# Nanobody against a Sphingobium toxin: interface mutations

The nanobody covers a mostly helical face of the target, a toxin from an unclassified Sphingobium, along with the edge of a neighboring strand. Every structure and outcome here is computed: the effects come from an interface score given by a structure prediction model, and no experiment has confirmed them.

Target: MRQIVLRPQAQDDIDKIWDYSAEQWDMDQADAYVGDIRAAIRFIATSPFIGTDCAHLARGLRKLNSGSHAIFYLHGNERIDIVRILHQRADHLNYLE

Starting nanobody: QVQLQESGGGLVQAGGSLRLSCAASGRDGSFYLMGWFRQAPGKEREFVTAINKIGLTKNYADSVKGRFTISRDNAKNTAYLQMNSLKPEDTAVYYCAGVVLTGGRGPSLYLYWGQGTQVTVSS

Backbone model:
């Protein structure tokens, strides 16, 4: 089974998504929304080629959409790096350095 | 115990259509992500499509985009896969997969697999 590593920025992204969602709706809906993101990460661990190729943003990068967000990740032989979790309408080049 | 059961597989001519269903049952049947994988003989199991619980976001493998449509009915804990414009290359055993969250905000995410249903597309 491949190891999932959330980079510090990705962990921060999840926290900010939760905070925003809780402010806009409520804590139960924020939990459910972030739960979908975490479930999507679980699928990535099972089959790393699940996401769409995002070579136009960075070599080797893939993404999987969840709600209004995209989960950006790199996969290696034994390890999946979750790089960022960004809003779909953001200019992703500015955040994927 | 949670179970996933696929139905709707079969034999169809190229260009035809099939609709698969995946019904979830069990004590904790609230699936966050449901999806479909497939495995052709001699190949690794590959991702086909998935749909999340909130917002109903759909993800598709490039090979099926535009031809396959996933949907779900959260009240029935059921996901559906409409497969149109089928090709012989779509021939595979199709597996439903789902992720259940236990323990609130945090912690345990469990991945469940169905038993598979055969789809065969003839020329």
């Amino acid at each position: 089974m491949r190891q999932i590593v959330l980079r510090p920025q990705a962990q921060d992204d999840i926290d900010k998504i939760w905070d925003y969602s809780a402010e806009q709706w409520d804590m139960d809906q924020a939990d459910a929304y972030v739960g979908d993101i975490r479930a999507a990460i679980r699928f990535i661990a099972t089959s790393p080629f699940i996401g769409t190729d995002c070579a136009h943003l960075a070599r080797g990068l893939r993404k999987l959409n969840s709600g209004s967000h995209a989960i950006f990740y790199l996969h290696g032989n034994e390890r999946i790096d979750i790089v960022r979790i960004l809003h779909q309408r953001a200019d992703h080049l500015n955040y994927l350095e | 115990q949670v179970q996933l059961q696929e139905s709707g597989g079969g034999l169809v001519q190229a260009g035809g259509s099939l609709r698969l269903s995946c019904a979830a049952s069990g004590r904790d049947g609230s699936f966050y992500l449901m999806g479909w994988f497939r495995q052709a003989p001699g190949k690794e199991r590959e991702f086909v499509t998935a749909i999340n619980k909130i917002g109903l976001t759909k993800n598709y493998a490039d090979s099926v985009k535009g031809r396959f449509t996933i949907s779900r009915d959260n009240a029935k804990n059921t996901a559906y896969l409409q497969m149109n414009s089928l090709k012989p290359e779509d021939t595979a055993v199709y597996y439903c997969a789902g992720v259940v969250l236990t323990g609130g905000r945090g912690p345990s995410l469990y991945l469940y697999w169905g038993q598979g249903t055969q789809v065969t597309v003839s020329s």

Residues are numbered sequentially along each chain. The middle of the target surface is greasy, with A39 and F43 on a helix and I50 in a loop. Around it lie acids (D15, D31, D36), arginines (R38, R42) and the strand edge at N65 and S66, followed by G67. In the starting model, binder residues L33, F37, A50, A97, V99 and L111 all meet target F43, while binder R105 pairs with target D31.

1. V99L. V99 is in CDR3 of the binder and rests against target A39, R42 and F43. The interface with the target after V99L is plausibly less stable, so the best design so far keeps V99. The mutant's pose is too uncertain to read contacts from. Leucine is just as greasy but larger, and the extra bulk may not fit here.

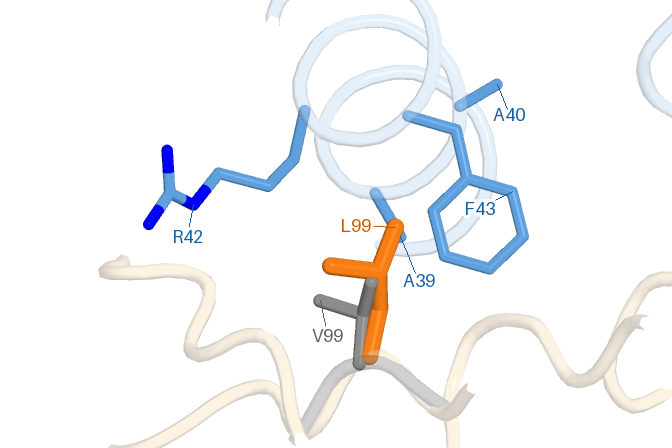
V99L in the binder, with the old side chain in gray, the new one in orange and target residues A39, A40, R42 and F43 in blue, the mutant laid onto the earlier design's pose. Throughout, dashed lines are the polar contacts of just the one model drawn; only those that persist from model to model count as bonds in the text.

2. L109D. L109, also in CDR3, lies over target R38. The L109D mutant should, by prediction, bind the target less avidly than the best design so far, and L109 stays. No reliable contacts can be given for D109. An acid beside an arginine looks attractive on charge alone, so the likelier cost is the lost greasy surface.

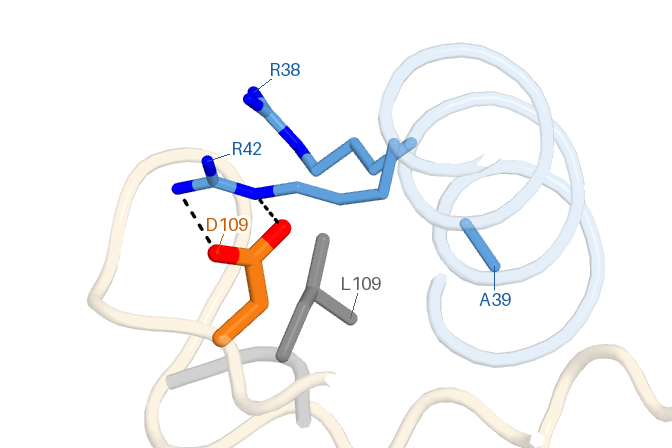
L109D in the binder, with target residues R38, A39 and R42.

3. Y32L. In CDR1, Y32 covers target A32, G35 and D36. Binding-wise, the Y32L variant is predicted to be impaired and is not carried forward. The model does not settle on a trustworthy placement for L32. Leucine lacks the broad aromatic ring and the hydroxyl, and either loss could matter.

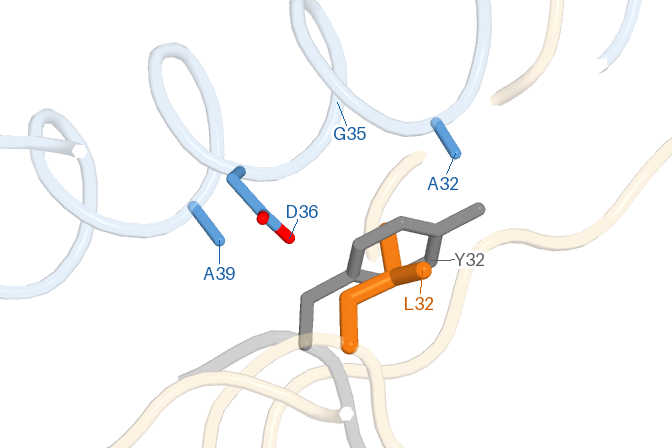
Y32L in the binder, with target residues A32, G35, D36 and A39.

4. N52I. N52, in CDR2, sits against target D36. For variant N52I the prediction is an affinity loss, and N52 is kept. How I52 would meet the target is unclear from the model. Isoleucine is bulkier than asparagine, so crowding is a possible reason.

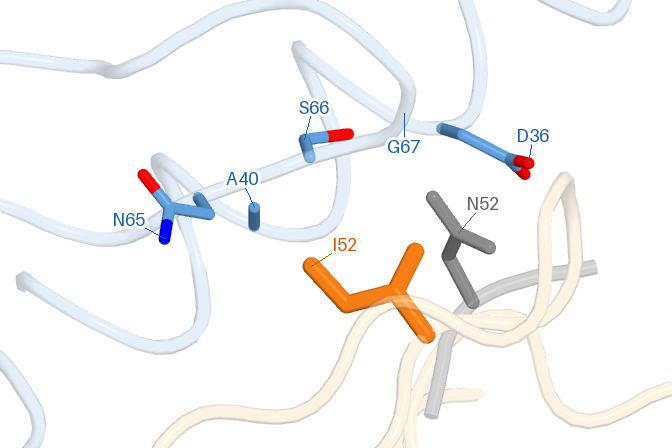
N52I in the binder, with target residues D36, A40, N65, S66 and G67.

5. I54V. I54, in CDR2, lies against target A32 and D36, and its backbone hydrogen-bonds to D36. The I54V variant of the binder is predicted to lose affinity, so I54 remains. The contacts of V54 cannot be read with confidence. Valine is slightly smaller and probably covers less of the target.

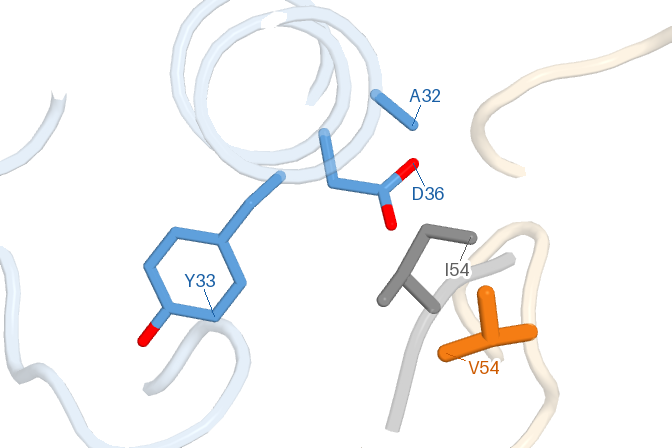
I54V in the binder, with target residues A32, Y33 and D36.

6. T57E. T57, in CDR2, touches target N65 and S66, and its side chain hydrogen-bonds to the backbone of G67. The interface after T57E is plausibly less stable by prediction, and the best design so far is unchanged. The modelled pose is too vague to show where E57 goes. Glutamate is longer and charged, which may suit this spot less than a small hydroxyl.

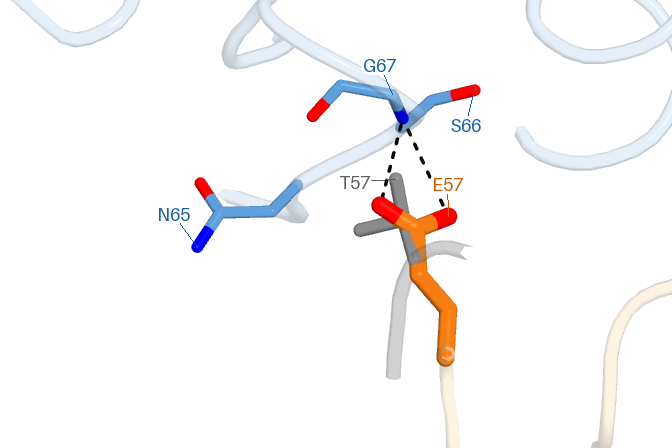
T57E in the binder, with target residues N65, S66 and G67.

7. N59T. N59, at the end of CDR2, rests on target L64 and hydrogen-bonds through its side chain to the backbone of N65. The N59T mutant should bind the target less avidly than the best design so far, according to the model, and N59 stays. T59 has no dependable contacts to report. Threonine is shorter and has no amide, so the hydrogen bond to N65 may be weakened or lost.

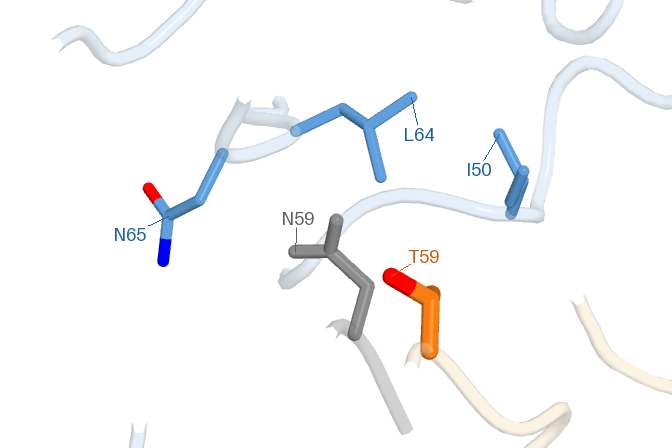
N59T in the binder, with target residues I50, L64 and N65.

8. G35Y. G35, in CDR1, makes only slight contact with target F43. Binding-wise, the G35Y variant is predicted to be impaired and is set aside. Its placement is not resolved well enough to list contacts. A large ring where there was no side chain probably crowds the interface.

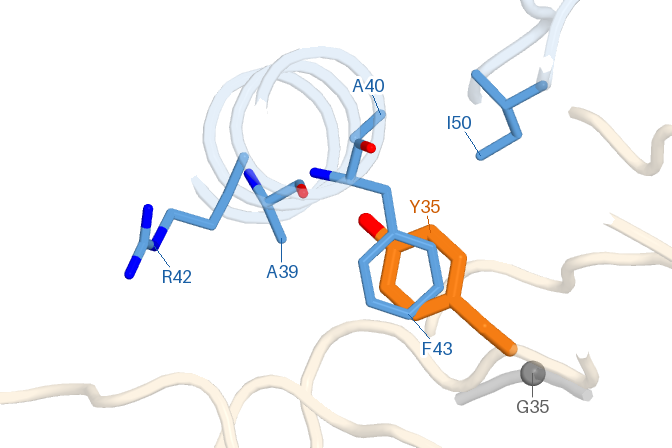
G35Y in the binder, with target residues A39, A40, R42, F43 and I50, the mutant laid onto the earlier design's pose.

9. G106Y. G106, in CDR3, offers the target only a backbone hydrogen bond to R38. For variant G106Y the prediction is a large affinity gain, and Y106 is carried forward in the new best design so far. Y106 itself only grazes target D15 and R38. Its neighbor R105 changes more, giving up its contact and salt bridge with D31 for salt bridges with D15 and D19 and a backbone hydrogen bond to D31. The gain may owe more to this new charge pairing than to the tyrosine's own contacts.

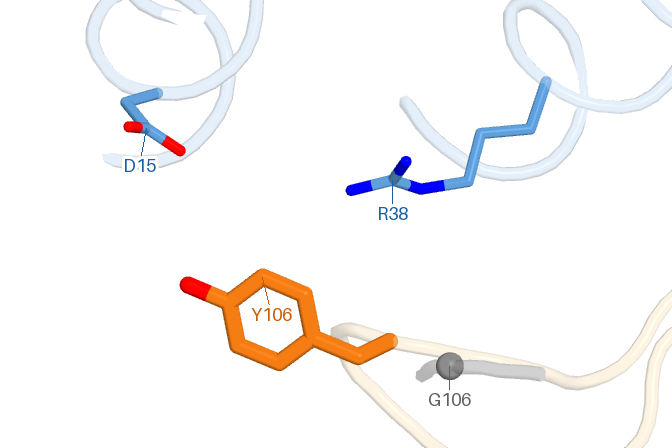
G106Y in the binder, with target residues D15 and R38.

10. N52R. With Y106 in place, N52 still sits against target D36. The N52R variant of the binder is predicted to lose much of its affinity, and N52 is kept. The model gives no clear contacts for R52. Opposite charges should favor arginine beside D36, so its size is the more likely problem.

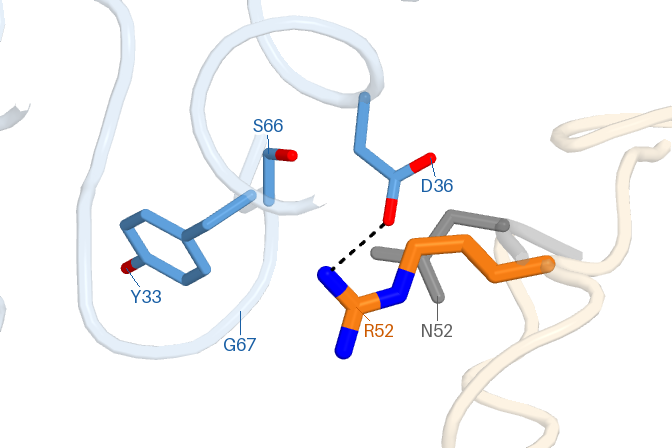
N52R in the binder, with target residues Y33, D36, S66 and G67.

11. L111Y. L111, in CDR3, lies against target R42 and F43. The interface after L111Y is, by prediction, far less stable, and L111 stays. Where Y111 would sit remains uncertain. Tyrosine is bulkier than leucine and carries a polar hydroxyl, and either feature may fit poorly beside F43.

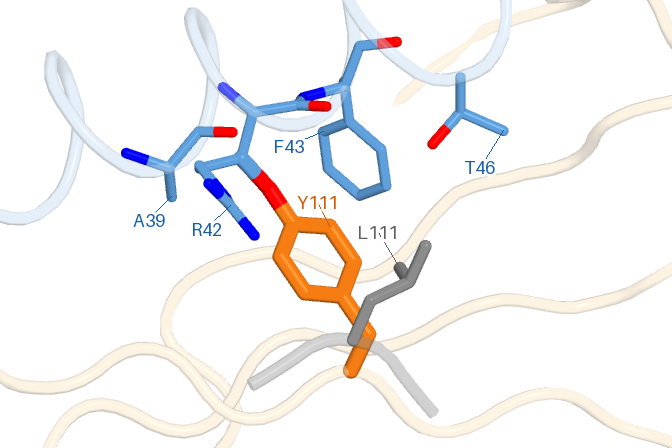
L111Y in the binder, with target residues A39, R42, F43 and T46.

12. G35Y. This is the mutation from paragraph 8, now made alongside Y106. G35 again makes only slight contact with target F43. The G35Y mutant should bind the target far less avidly than the best design so far, as modelled, and G35 remains. Once more its contacts cannot be trusted, and crowding by the large ring is still the simplest explanation.

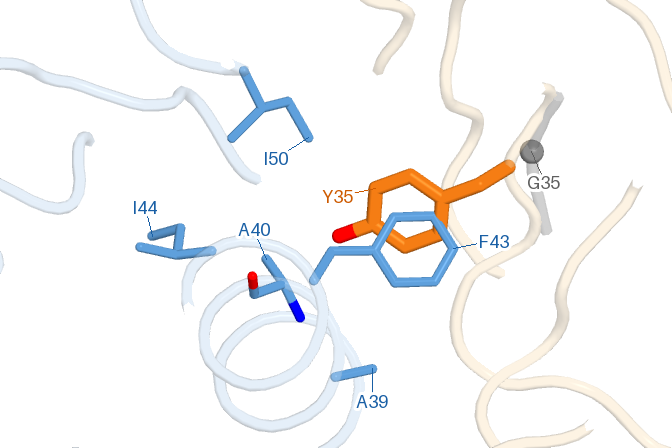
G35Y in the binder carrying Y106, with target residues A39, A40, F43, I44 and I50, the mutant laid onto the earlier design's pose.

13. N52G. N52 again rests against target D36. Binding-wise, the N52G variant is predicted to be improved, and G52 joins Y106 in the new best design so far. G52 hardly reaches D36. Around it, the backbone of L33 gains a hydrogen bond to D36, F47 meets F43 and K53 meets A32, while Y32 and I54 lose contact with D36 and T57 with N65. Removing the side chain may give these neighbors room to resettle.

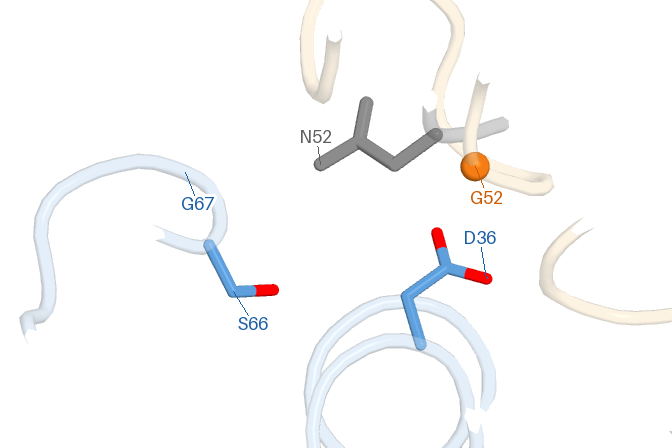
N52G in the binder, with target residues D36, S66 and G67.

14. D28T. D28, in CDR1, has no steady contact with the target. For variant D28T the prediction is affinity parity, and the best design so far keeps D28. T28 has no steady contact either, which fits a position too remote for its charge to matter much.

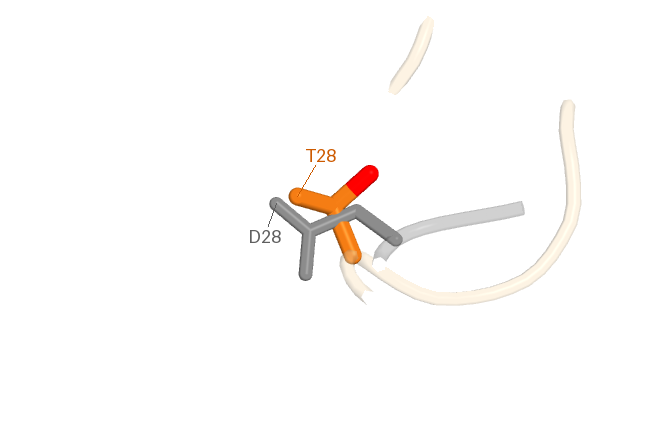
D28T in the binder, with no target residue close enough to be drawn.

15. L109N. L109 now lies over both target R38 and R42. The L109N variant of the binder is predicted to lose much of its affinity, and L109 stays. N109 keeps contact with R42 and adds a side-chain hydrogen bond to it, but no longer covers R38. T57 gains a hydrogen bond to the backbone of G67, while L33, F47 and K53 lose the contacts that came with G52. The new polar contact probably does not repay the lost greasy surface.

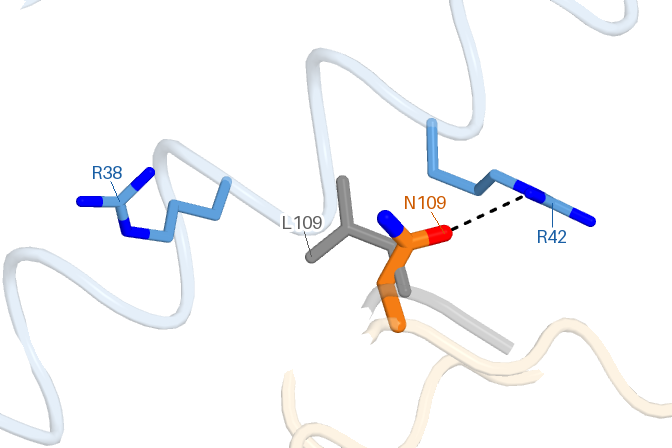
L109N in the binder, with target residues R38 and R42.

16. G52F. G52 makes only slight contact with target D36. The interface after G52F is predicted to be far less stable, and G52 is kept. F52 does touch D36, A40 and S66, Y32 regains D36, and R105 reaches W18 and D19. The contacts of L33, F47 and K53 that came with G52 disappear again, so the bulky ring may be displacing its neighbors.

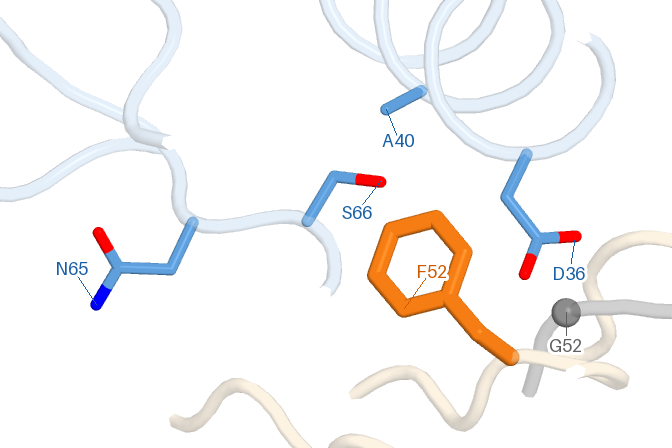
G52F in the binder, with target residues D36, A40, N65 and S66.

The overall best design is the starting nanobody with G106Y and N52G. It is predicted to bind far better than the start, though confidence in its modelled interface is only moderate.

Final nanobody: QVQLQESGGGLVQAGGSLRLSCAASGRDGSFYLMGWFRQAPGKEREFVTAIGKIGLTKNYADSVKGRFTISRDNAKNTAYLQMNSLKPEDTAVYYCAGVVLTGGRYPSLYLYWGQGTQVTVSS

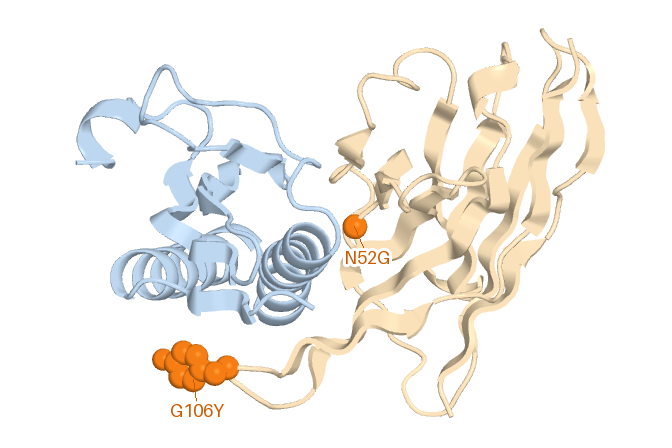
The whole final complex, with the target in pale blue, the binder in pale orange and the side chains that differ from the start as orange spheres.

What this target wants from a binder

The predictions favor a greasy core over target F43, with valine at 99 and leucine at 111; the single swap tried at each, to leucine and to tyrosine, is predicted to cost affinity. Position 109 wants leucine over R38 and R42, since both aspartate and asparagine fare worse there. At the CDR1 and CDR2 edge, Y32 and I54 are favored beside A32, while T57 and N59 suit the polar strand edge, each judged from one replacement.

Space matters as much as contact. Position 52 favors glycine: isoleucine, arginine and phenylalanine all fare worse than the smaller residue they replace. Position 35 also favors glycine, as tyrosine fails there in two backgrounds. Tyrosine at 106 is favored, perhaps because it helps R105 reach the target's acids, though R105 itself is never varied.

The things to avoid are bulk at 35 and 52, polar replacements for L109, and trust in a new contact or a matched charge by itself. Position 28 looks neutral to the one change tried.